# Designing a nanobody against MutS

The target is the bacterial DNA mismatch repair protein MutS, possibly a single domain of it.

Target sequence: MMNNIAKFLINGTLDLHTFHPSDVKALVPDYLIECKKIGIYDVRIIHGKGTGVLRGIVHSVLSELSYVAHFQLAGESEGAWGATLVTLKRIASP

Starting nanobody, numbered sequentially along the chain: QVQLQESGGGLVQAGGSLRLSCAASGSISSIYGMGWYRQAPGKQREFVAISYGSFKFYAGSVKGRFTISRDNAKNTVYLQMNSLEPEDTAVYYCNVVTETNDYWGQGTQVTVSA

A model of the two together, with the target as the first chain:
Amino acid sequence: MMNNIAKFLINGTLDLHTFHPSDVKALVPDYLIECKKIGIYDVRIIHGKGTGVLRGIVHSVLSELSYVAHFQLAGESEGAWGATLVTLKRIASP
Amino acid sequence: QVQLQESGGGLVQAGGSLRLSCAASGSISSIYGMGWYRQAPGKQREFVAISYGSFKFYAGSVKGRFTISRDNAKNTVYLQMNSLEPEDTAVYYCNVVTETNDYWGQGTQVTVSA
Repeated sequence: MMNNIAKFLINGTLDLHTFHPSDVKALVPDYLIECKKIGIYDVRIIHGKGTGVLRGIVHSVLSELSYVAHFQLAGESEGAWGATLVTLKRIASP
Repeated sequence: QVQLQESGGGLVQAGGSLRLSCAASGSISSIYGMGWYRQAPGKQREFVAISYGSFKFYAGSVKGRFTISRDNAKNTVYLQMNSLEPEDTAVYYCNVVTETNDYWGQGTQVTVSA
């Protein structure tokens, strides 16, 4: 299978499959801000099951963001690819 | 039925610059994102840069050296590549994302000699 590059859209689902782990720390906050700007407050971040390194980076980043209300790991049976569900705070400014 | 025409690749010495262009034509309804990926021999295709509306994001390995820009009237994306290094040698692929599909260019070779 030669084509495994996920389509990038600001639509509430971020697939990290094609990004280097070193870029994830910068990408996740920026993606969430863009989602919030267009009224998307429930975001799914697909990081895969792998060794858990990418998941750890994602959870560490999310825990530091003031505009994140909460997040939780999606069930393994429901998200065979490993995902984190993120709920963003409703914006009153900017 | 979208056609992508890439140009601007070539051979350059380390420290040099190149500007890649990718023009999209055909049955284009709505383009959400335009970007660049690259693939060196024996490696997987990797993300380089994307322009999606007003949003821009760069791979860490190129940030500060590469600049992505778009001309929406011409459905064209550009990649200005400065301070090129031998590890930037790759086939560079244009990627165009619509709501329903994504499209890939044929690739343009960039070779950076020491």

All structures and effects here come from computational prediction, not measurement, and real binding may differ.

## Round 1: F55L

Q: The binder's F55, in CDR2, rests against target F8, I10, D30 and E34. Can leucine do the same job?

A: Predicted affinity decreases sharply, and no reliable binding pose emerges. Leucine is hydrophobic too, but may lack the broad face needed to bridge the target's loop and helix. The starting design remains the baseline.

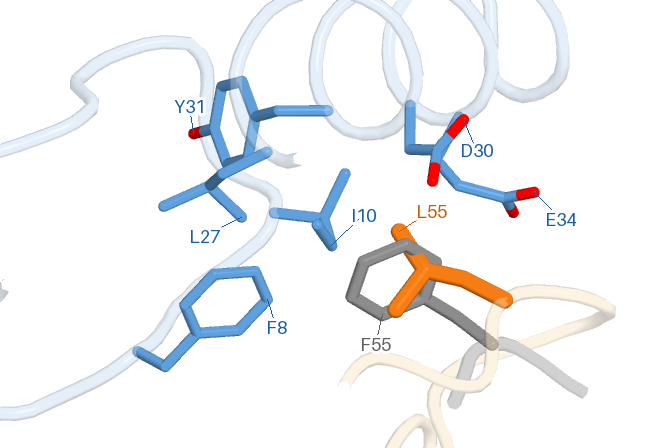
F55L near target F8, I10, D30 and E34, with the old side chain gray, the new one orange and target residues blue. These views use one predicted model apiece and draw its polar contacts as dashes; the description keeps to bonds found in a majority of the models.

## Round 2: I31L+D102W

Q: Binder I31, in CDR1, has no consistent contact, while D102, in CDR3, lies against target K7. What do leucine and tryptophan bring?

A: The modelled interface improves, and the pair enters the baseline. L31 makes no lasting contact, but W102 spreads across target I5, A6 and K7. Binder Y37 picks up target T18, while Y32 loses target L9 and Y52 loses its hydrogen bond to the target's I10 backbone. The large ring plausibly buries more surface, though neither substitution can be credited separately.

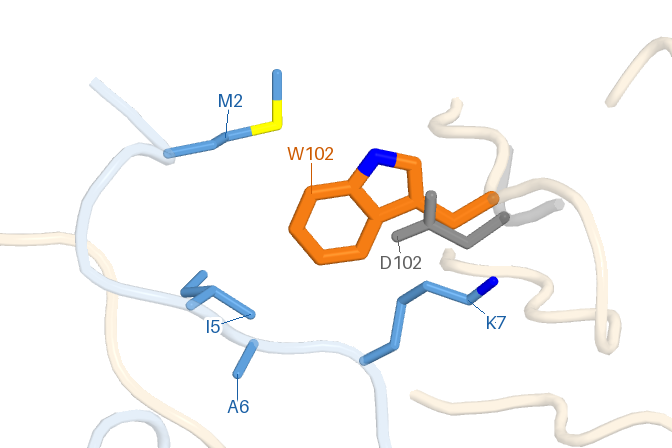
D102W beside target M2, I5, A6 and K7.

## Round 3: F57H+W102L

Q: Binder F57, in CDR2, covers D23, A26 and L27 on a target helix, and W102 covers target I5, A6 and K7. How do histidine and leucine compare?

A: They bring a large predicted loss, with no dependable pose, and are dropped. Histidine is more polar than phenylalanine and leucine is smaller than tryptophan, so either could be responsible.

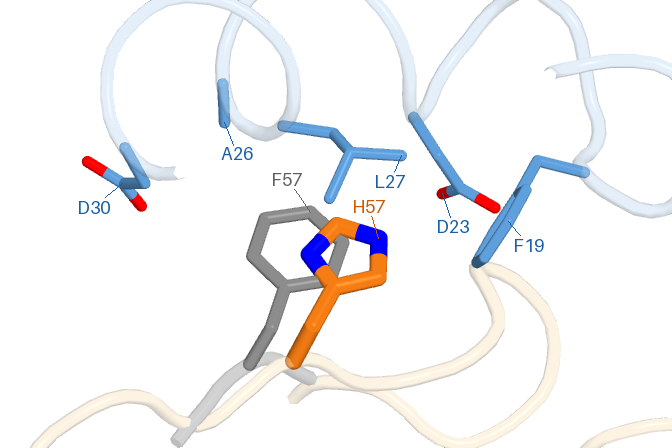
F57H with target F19, D23, A26 and L27.

## Round 4: Y52F

Q: Binder Y52, in CDR2, sits against the target loop at F8, L9 and I10. What happens without its hydroxyl?

A: This is expected to hurt, so tyrosine stays. F52 touches the same residues, leaving the decline unexplained by contacts. A polar tip may be useful beside the loop's backbone.

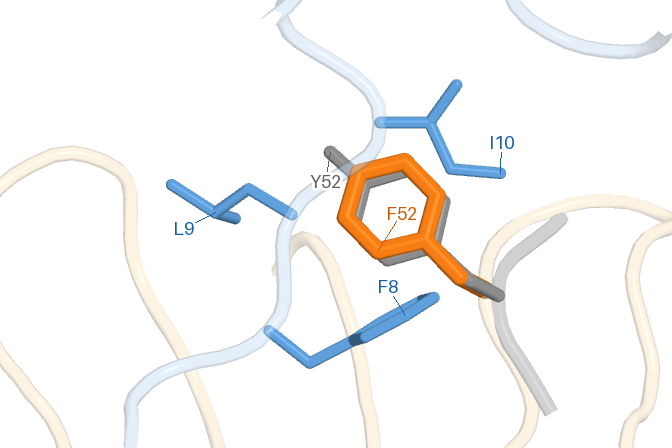
Y52F alongside target F8, L9 and I10.

## Round 5: Y52V

Q: How does valine fare in place of binder Y52, against target F8, L9 and I10?

A: The modelled interface deteriorates badly, and the binder cannot be placed with any certainty. Valine offers neither length nor a polar group, which probably leaves the loop unsupported. The baseline stands.

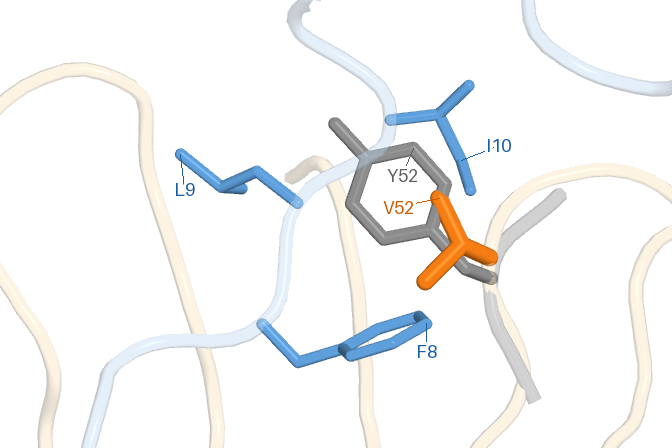
Y52V facing target F8, L9 and I10.

## Round 6: T98W+N101D

Q: In the binder's CDR3, T98 grazes target K7 and L9, and N101 brushes K7. What do added bulk and a negative charge do?

A: Predicted affinity falls steeply, and both are discarded. Neither new residue keeps a stable contact. Binder I50 and Y93 gain target F19 and M2, respectively, but binder Y37, V97 and W102 lose target T18, K7 and I5. The pair seems to shift how the binder sits.

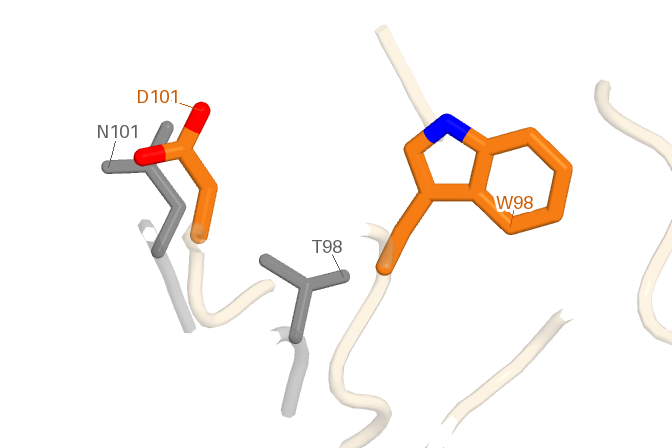
T98W+N101D, with the old binder overlaid on the new pose and no target residue near enough to draw.

## Round 7: S54P

Q: Binder S54, in CDR2, only skims target E34. What is the effect of proline here?

A: It is expected to hurt severely, leaving no credible pose, so serine stays. So faint a contact hardly explains this. Proline's constrained backbone may instead distort the loop that carries binder F55 and F57.

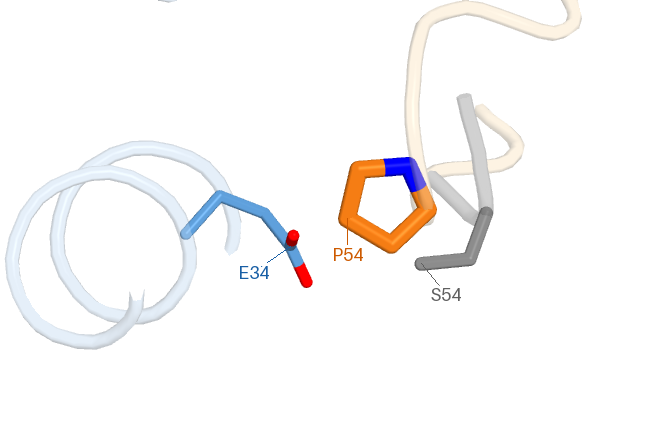
S54P near target E34, with the variant overlaid on the earlier design's pose.

## Round 8: F57D

Q: Binder F57 lies on target D23, A26 and L27. Does aspartate suit that surface?

A: The result is a major predicted loss, without a settled pose, and F57 is retained. Aspartate likely strips the hydrophobic cover from target A26 and L27 while placing a negative charge near acidic D23.

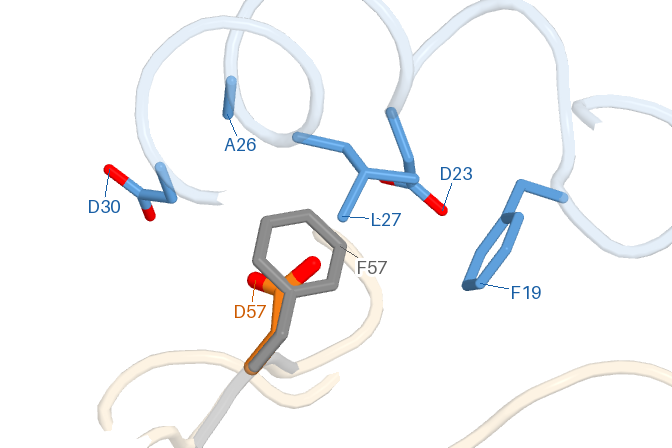
F57D by target D23, A26, L27 and D30, with the variant overlaid on the earlier design's pose.

## Round 9: Y52G

Q: What if binder Y52, which meets target F8, L9 and I10, gives up its side chain entirely?

A: Predicted affinity plunges and the binder's placement becomes uncertain, so the baseline is unchanged. Like valine, glycine presumably cannot reach the target loop, and it may also loosen CDR2.

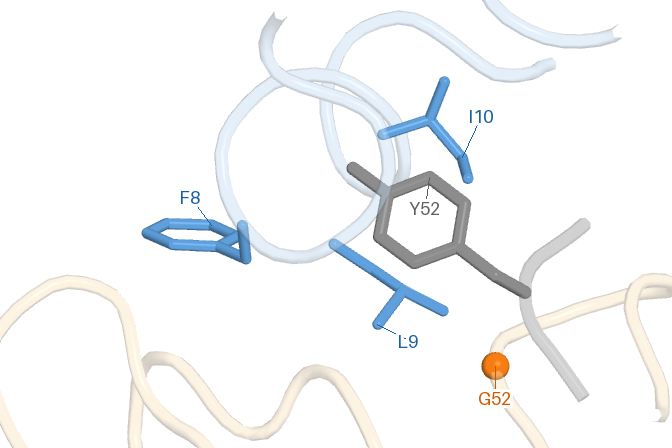
Y52G opposite target F8, L9 and I10.

## Round 10: W102N

Q: Binder W102 spans target I5, A6 and K7. How does a small, polar asparagine perform there?

A: The modelled interface deteriorates, and tryptophan is kept. N102 hydrogen-bonds to the target's I5 backbone and still meets K7, but the packing on I5 and A6 goes, as does binder Y37's contact with target T18. The new bond apparently cannot repay the lost coverage.

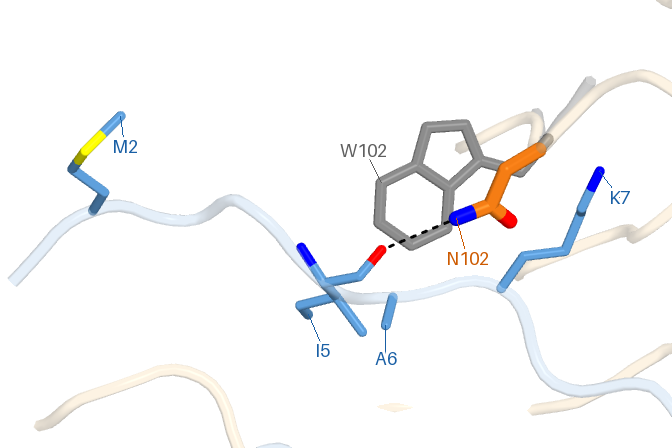
W102N next to target M2, I5, A6 and K7.

## Round 11: F55Y

Q: Binder F55 nestles among target F8, I10, D30 and E34. What does adding a hydroxyl do?

A: A large predicted loss follows, with no trustworthy pose, so F55 remains. Since leucine also fares poorly, the site may demand a close fit, with no room for an extra polar atom.

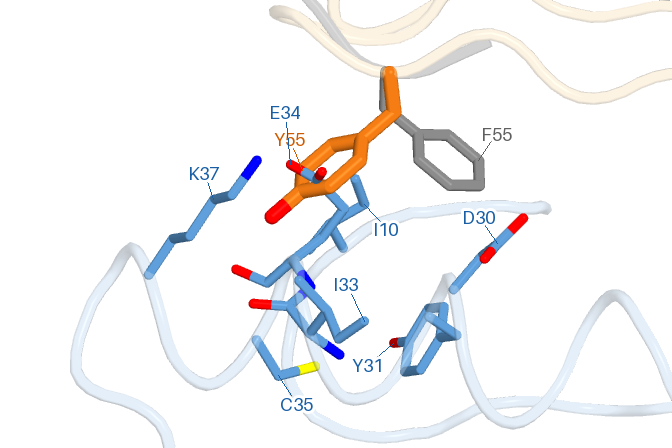
F55Y near target I10, D30, Y31 and E34, with the variant overlaid on the earlier design's pose.

## Round 12: F55R

Q: Binder F55 touches acidic D30 and E34 as well as hydrophobic F8 and I10 on the target. How does arginine fare?

A: Predicted affinity drops drastically, no convincing pose is found, and the baseline holds. Any attraction to the acids seems unable to replace the fit of a nonpolar ring.

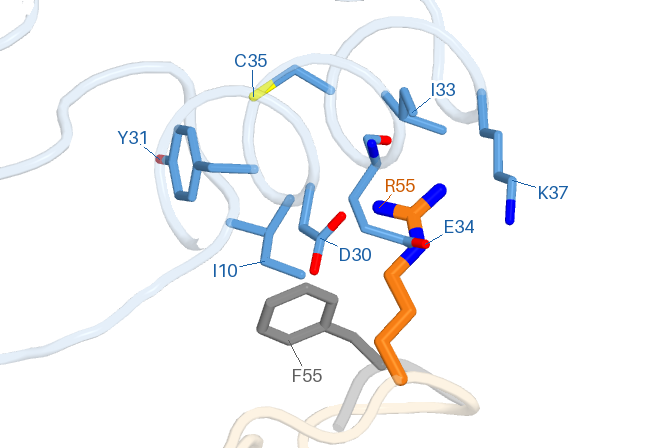
F55R among target I10, D30, I33 and E34, with the variant overlaid on the earlier design's pose.

## Round 13: Y52Q

Q: Binder Y52 leans on target F8, L9 and I10. What does glutamine do in its place?

A: It is expected to help, and joins the baseline. Q52 gives up target F8 but keeps L9 and I10, and restores the hydrogen bond to the I10 backbone. Binder I50 gains target F19, while Y37 loses target T18. Length plus a polar tip seems to be what counts: phenylalanine lacks the tip, and valine and glycine lack both.

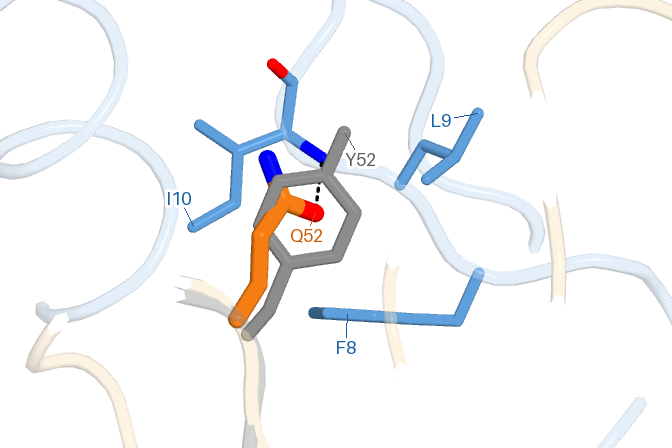
Y52Q against target F8, L9 and I10.

## Round 14: F55V+W102Y

Q: Binder F55 contacts target F8, I10, D30 and E34, and W102 contacts target I5, A6 and K7. Can valine and tyrosine take over?

A: The modelled interface deteriorates so much that no clear pose survives, and neither is adopted. Earlier results make the loss of F55 a likely cause, but tyrosine's share is unknown.

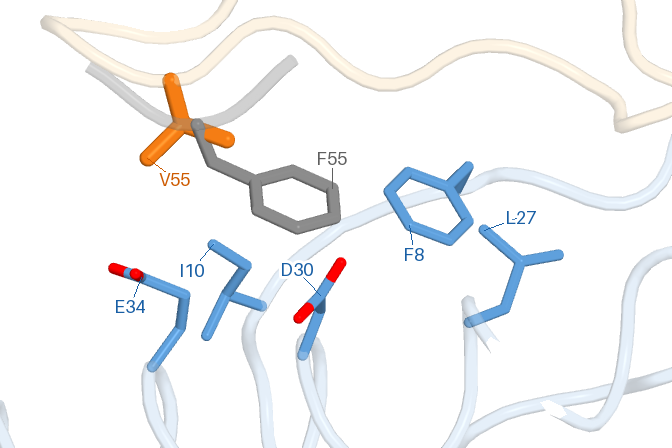
F55V with target F8, I10, D30 and E34.

## Round 15: G33S

Q: Binder G33, in CDR1, makes only glancing contact with target L9. What changes with serine?

A: Predicted affinity increases, and S33 becomes part of the baseline. It packs against target F8 and hydrogen-bonds to its backbone. Binder Q52 loses target L9, and E99 loses a backbone hydrogen bond to target K7. Serine probably fills a small gap while satisfying a polar backbone group.

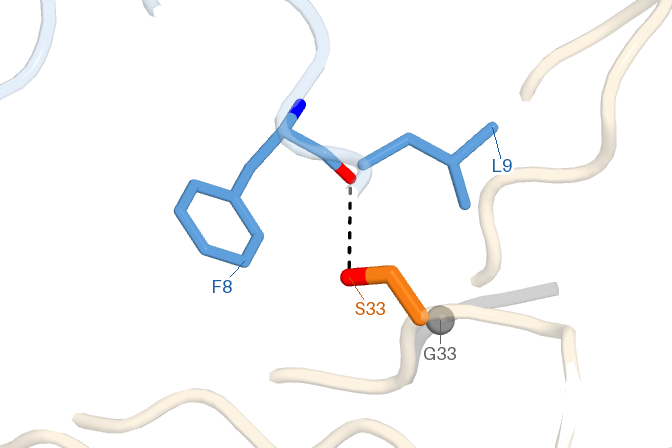
G33S beside target F8 and L9.

## Round 16: L31Y+Y32W

Q: Binder L31 and Y32, both in CDR1, now just brush target L9. Do larger aromatic side chains make a difference?

A: Predicted affinity is essentially unchanged, so the baseline is kept. Both new residues still only graze target L9, suggesting that the added bulk lies mostly outside the interface.

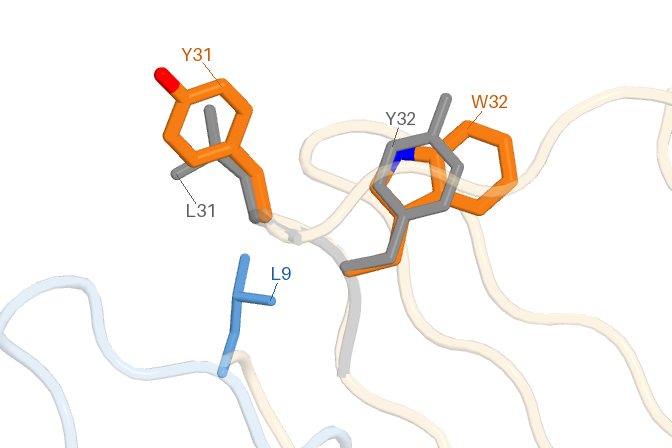
L31Y+Y32W near target L9.

## Round 17: V97P

Q: Binder V97, in CDR3, presses on target K7 and L9. How does proline behave here?

A: It is expected to hurt considerably, and valine stays. P97 keeps both partners, and binder T98 and E99 even gain backbone hydrogen bonds to target K7, while binder R45 loses one to target N4. These contacts do not readily explain so large a decline, but proline may strain the base of CDR3.

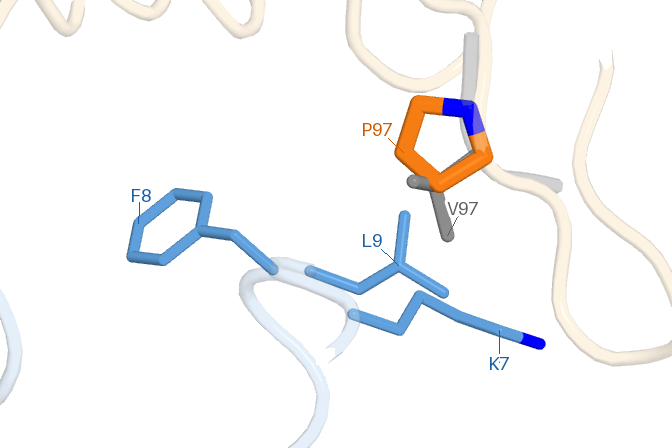
V97P with target K7, F8 and L9.

## Round 18: W102K

Q: Binder W102 lies across target I5, A6 and K7. What does lysine make of that patch?

A: The predicted loss is large, so W102 remains. K102 only skims those residues, and binder Q44 and R45 lose their contacts with target N4. Like asparagine, lysine covers less surface, and its charge may also repel target K7.

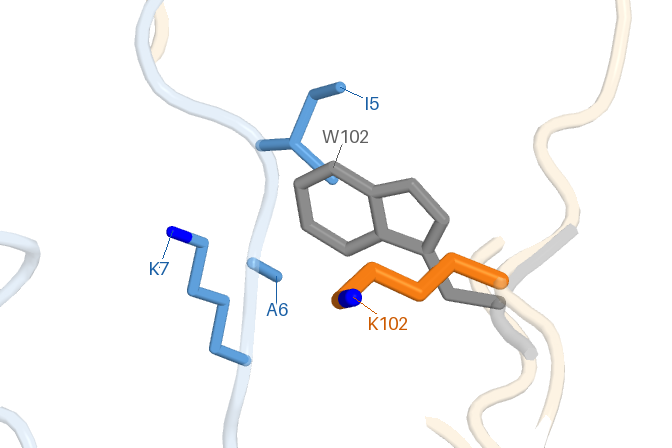
W102K by target I5, A6 and K7.

## The final design

The best design carries I31L+G33S+Y52Q+D102W, with a confidently modelled interface and predicted affinity far above that of the start.

Final sequence: QVQLQESGGGLVQAGGSLRLSCAASGSISSLYSMGWYRQAPGKQREFVAISQGSFKFYAGSVKGRFTISRDNAKNTVYLQMNSLEPEDTAVYYCNVVTETNWYWGQGTQVTVSA

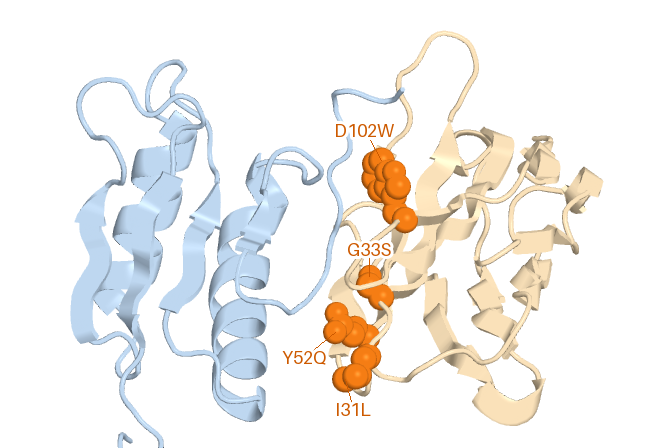
The whole final complex, with the target pale blue, the binder pale orange and side chains that differ from the start shown as orange spheres.

## What this target wants

The predictions favor a binder that grips both the target's N-terminal loop and the helical surface beside it. Binder F55 bridges the two, and every replacement tried is expected to hurt badly. Binder F57 covers target A26 and L27, where a hydrophobic ring looks preferable to an acid.

Along the loop, the modelled interface rewards polar side chains that reach the target's backbone: a small serine at binder position 33 for target F8, and a longer glutamine at 52 for target I10. Position 102 favors tryptophan's broad surface over target I5, A6 and K7. Binder V97 and the framework residues Y37, Q44, R45, F47 and W104 add support, although those framework positions are untested.

The predictions argue against proline at binder positions 54 and 97, short or purely nonpolar residues at 52, asparagine or lysine at 102, and the T98W+N101D pair. Extra bulk at 31 and 32 is expected to make little difference.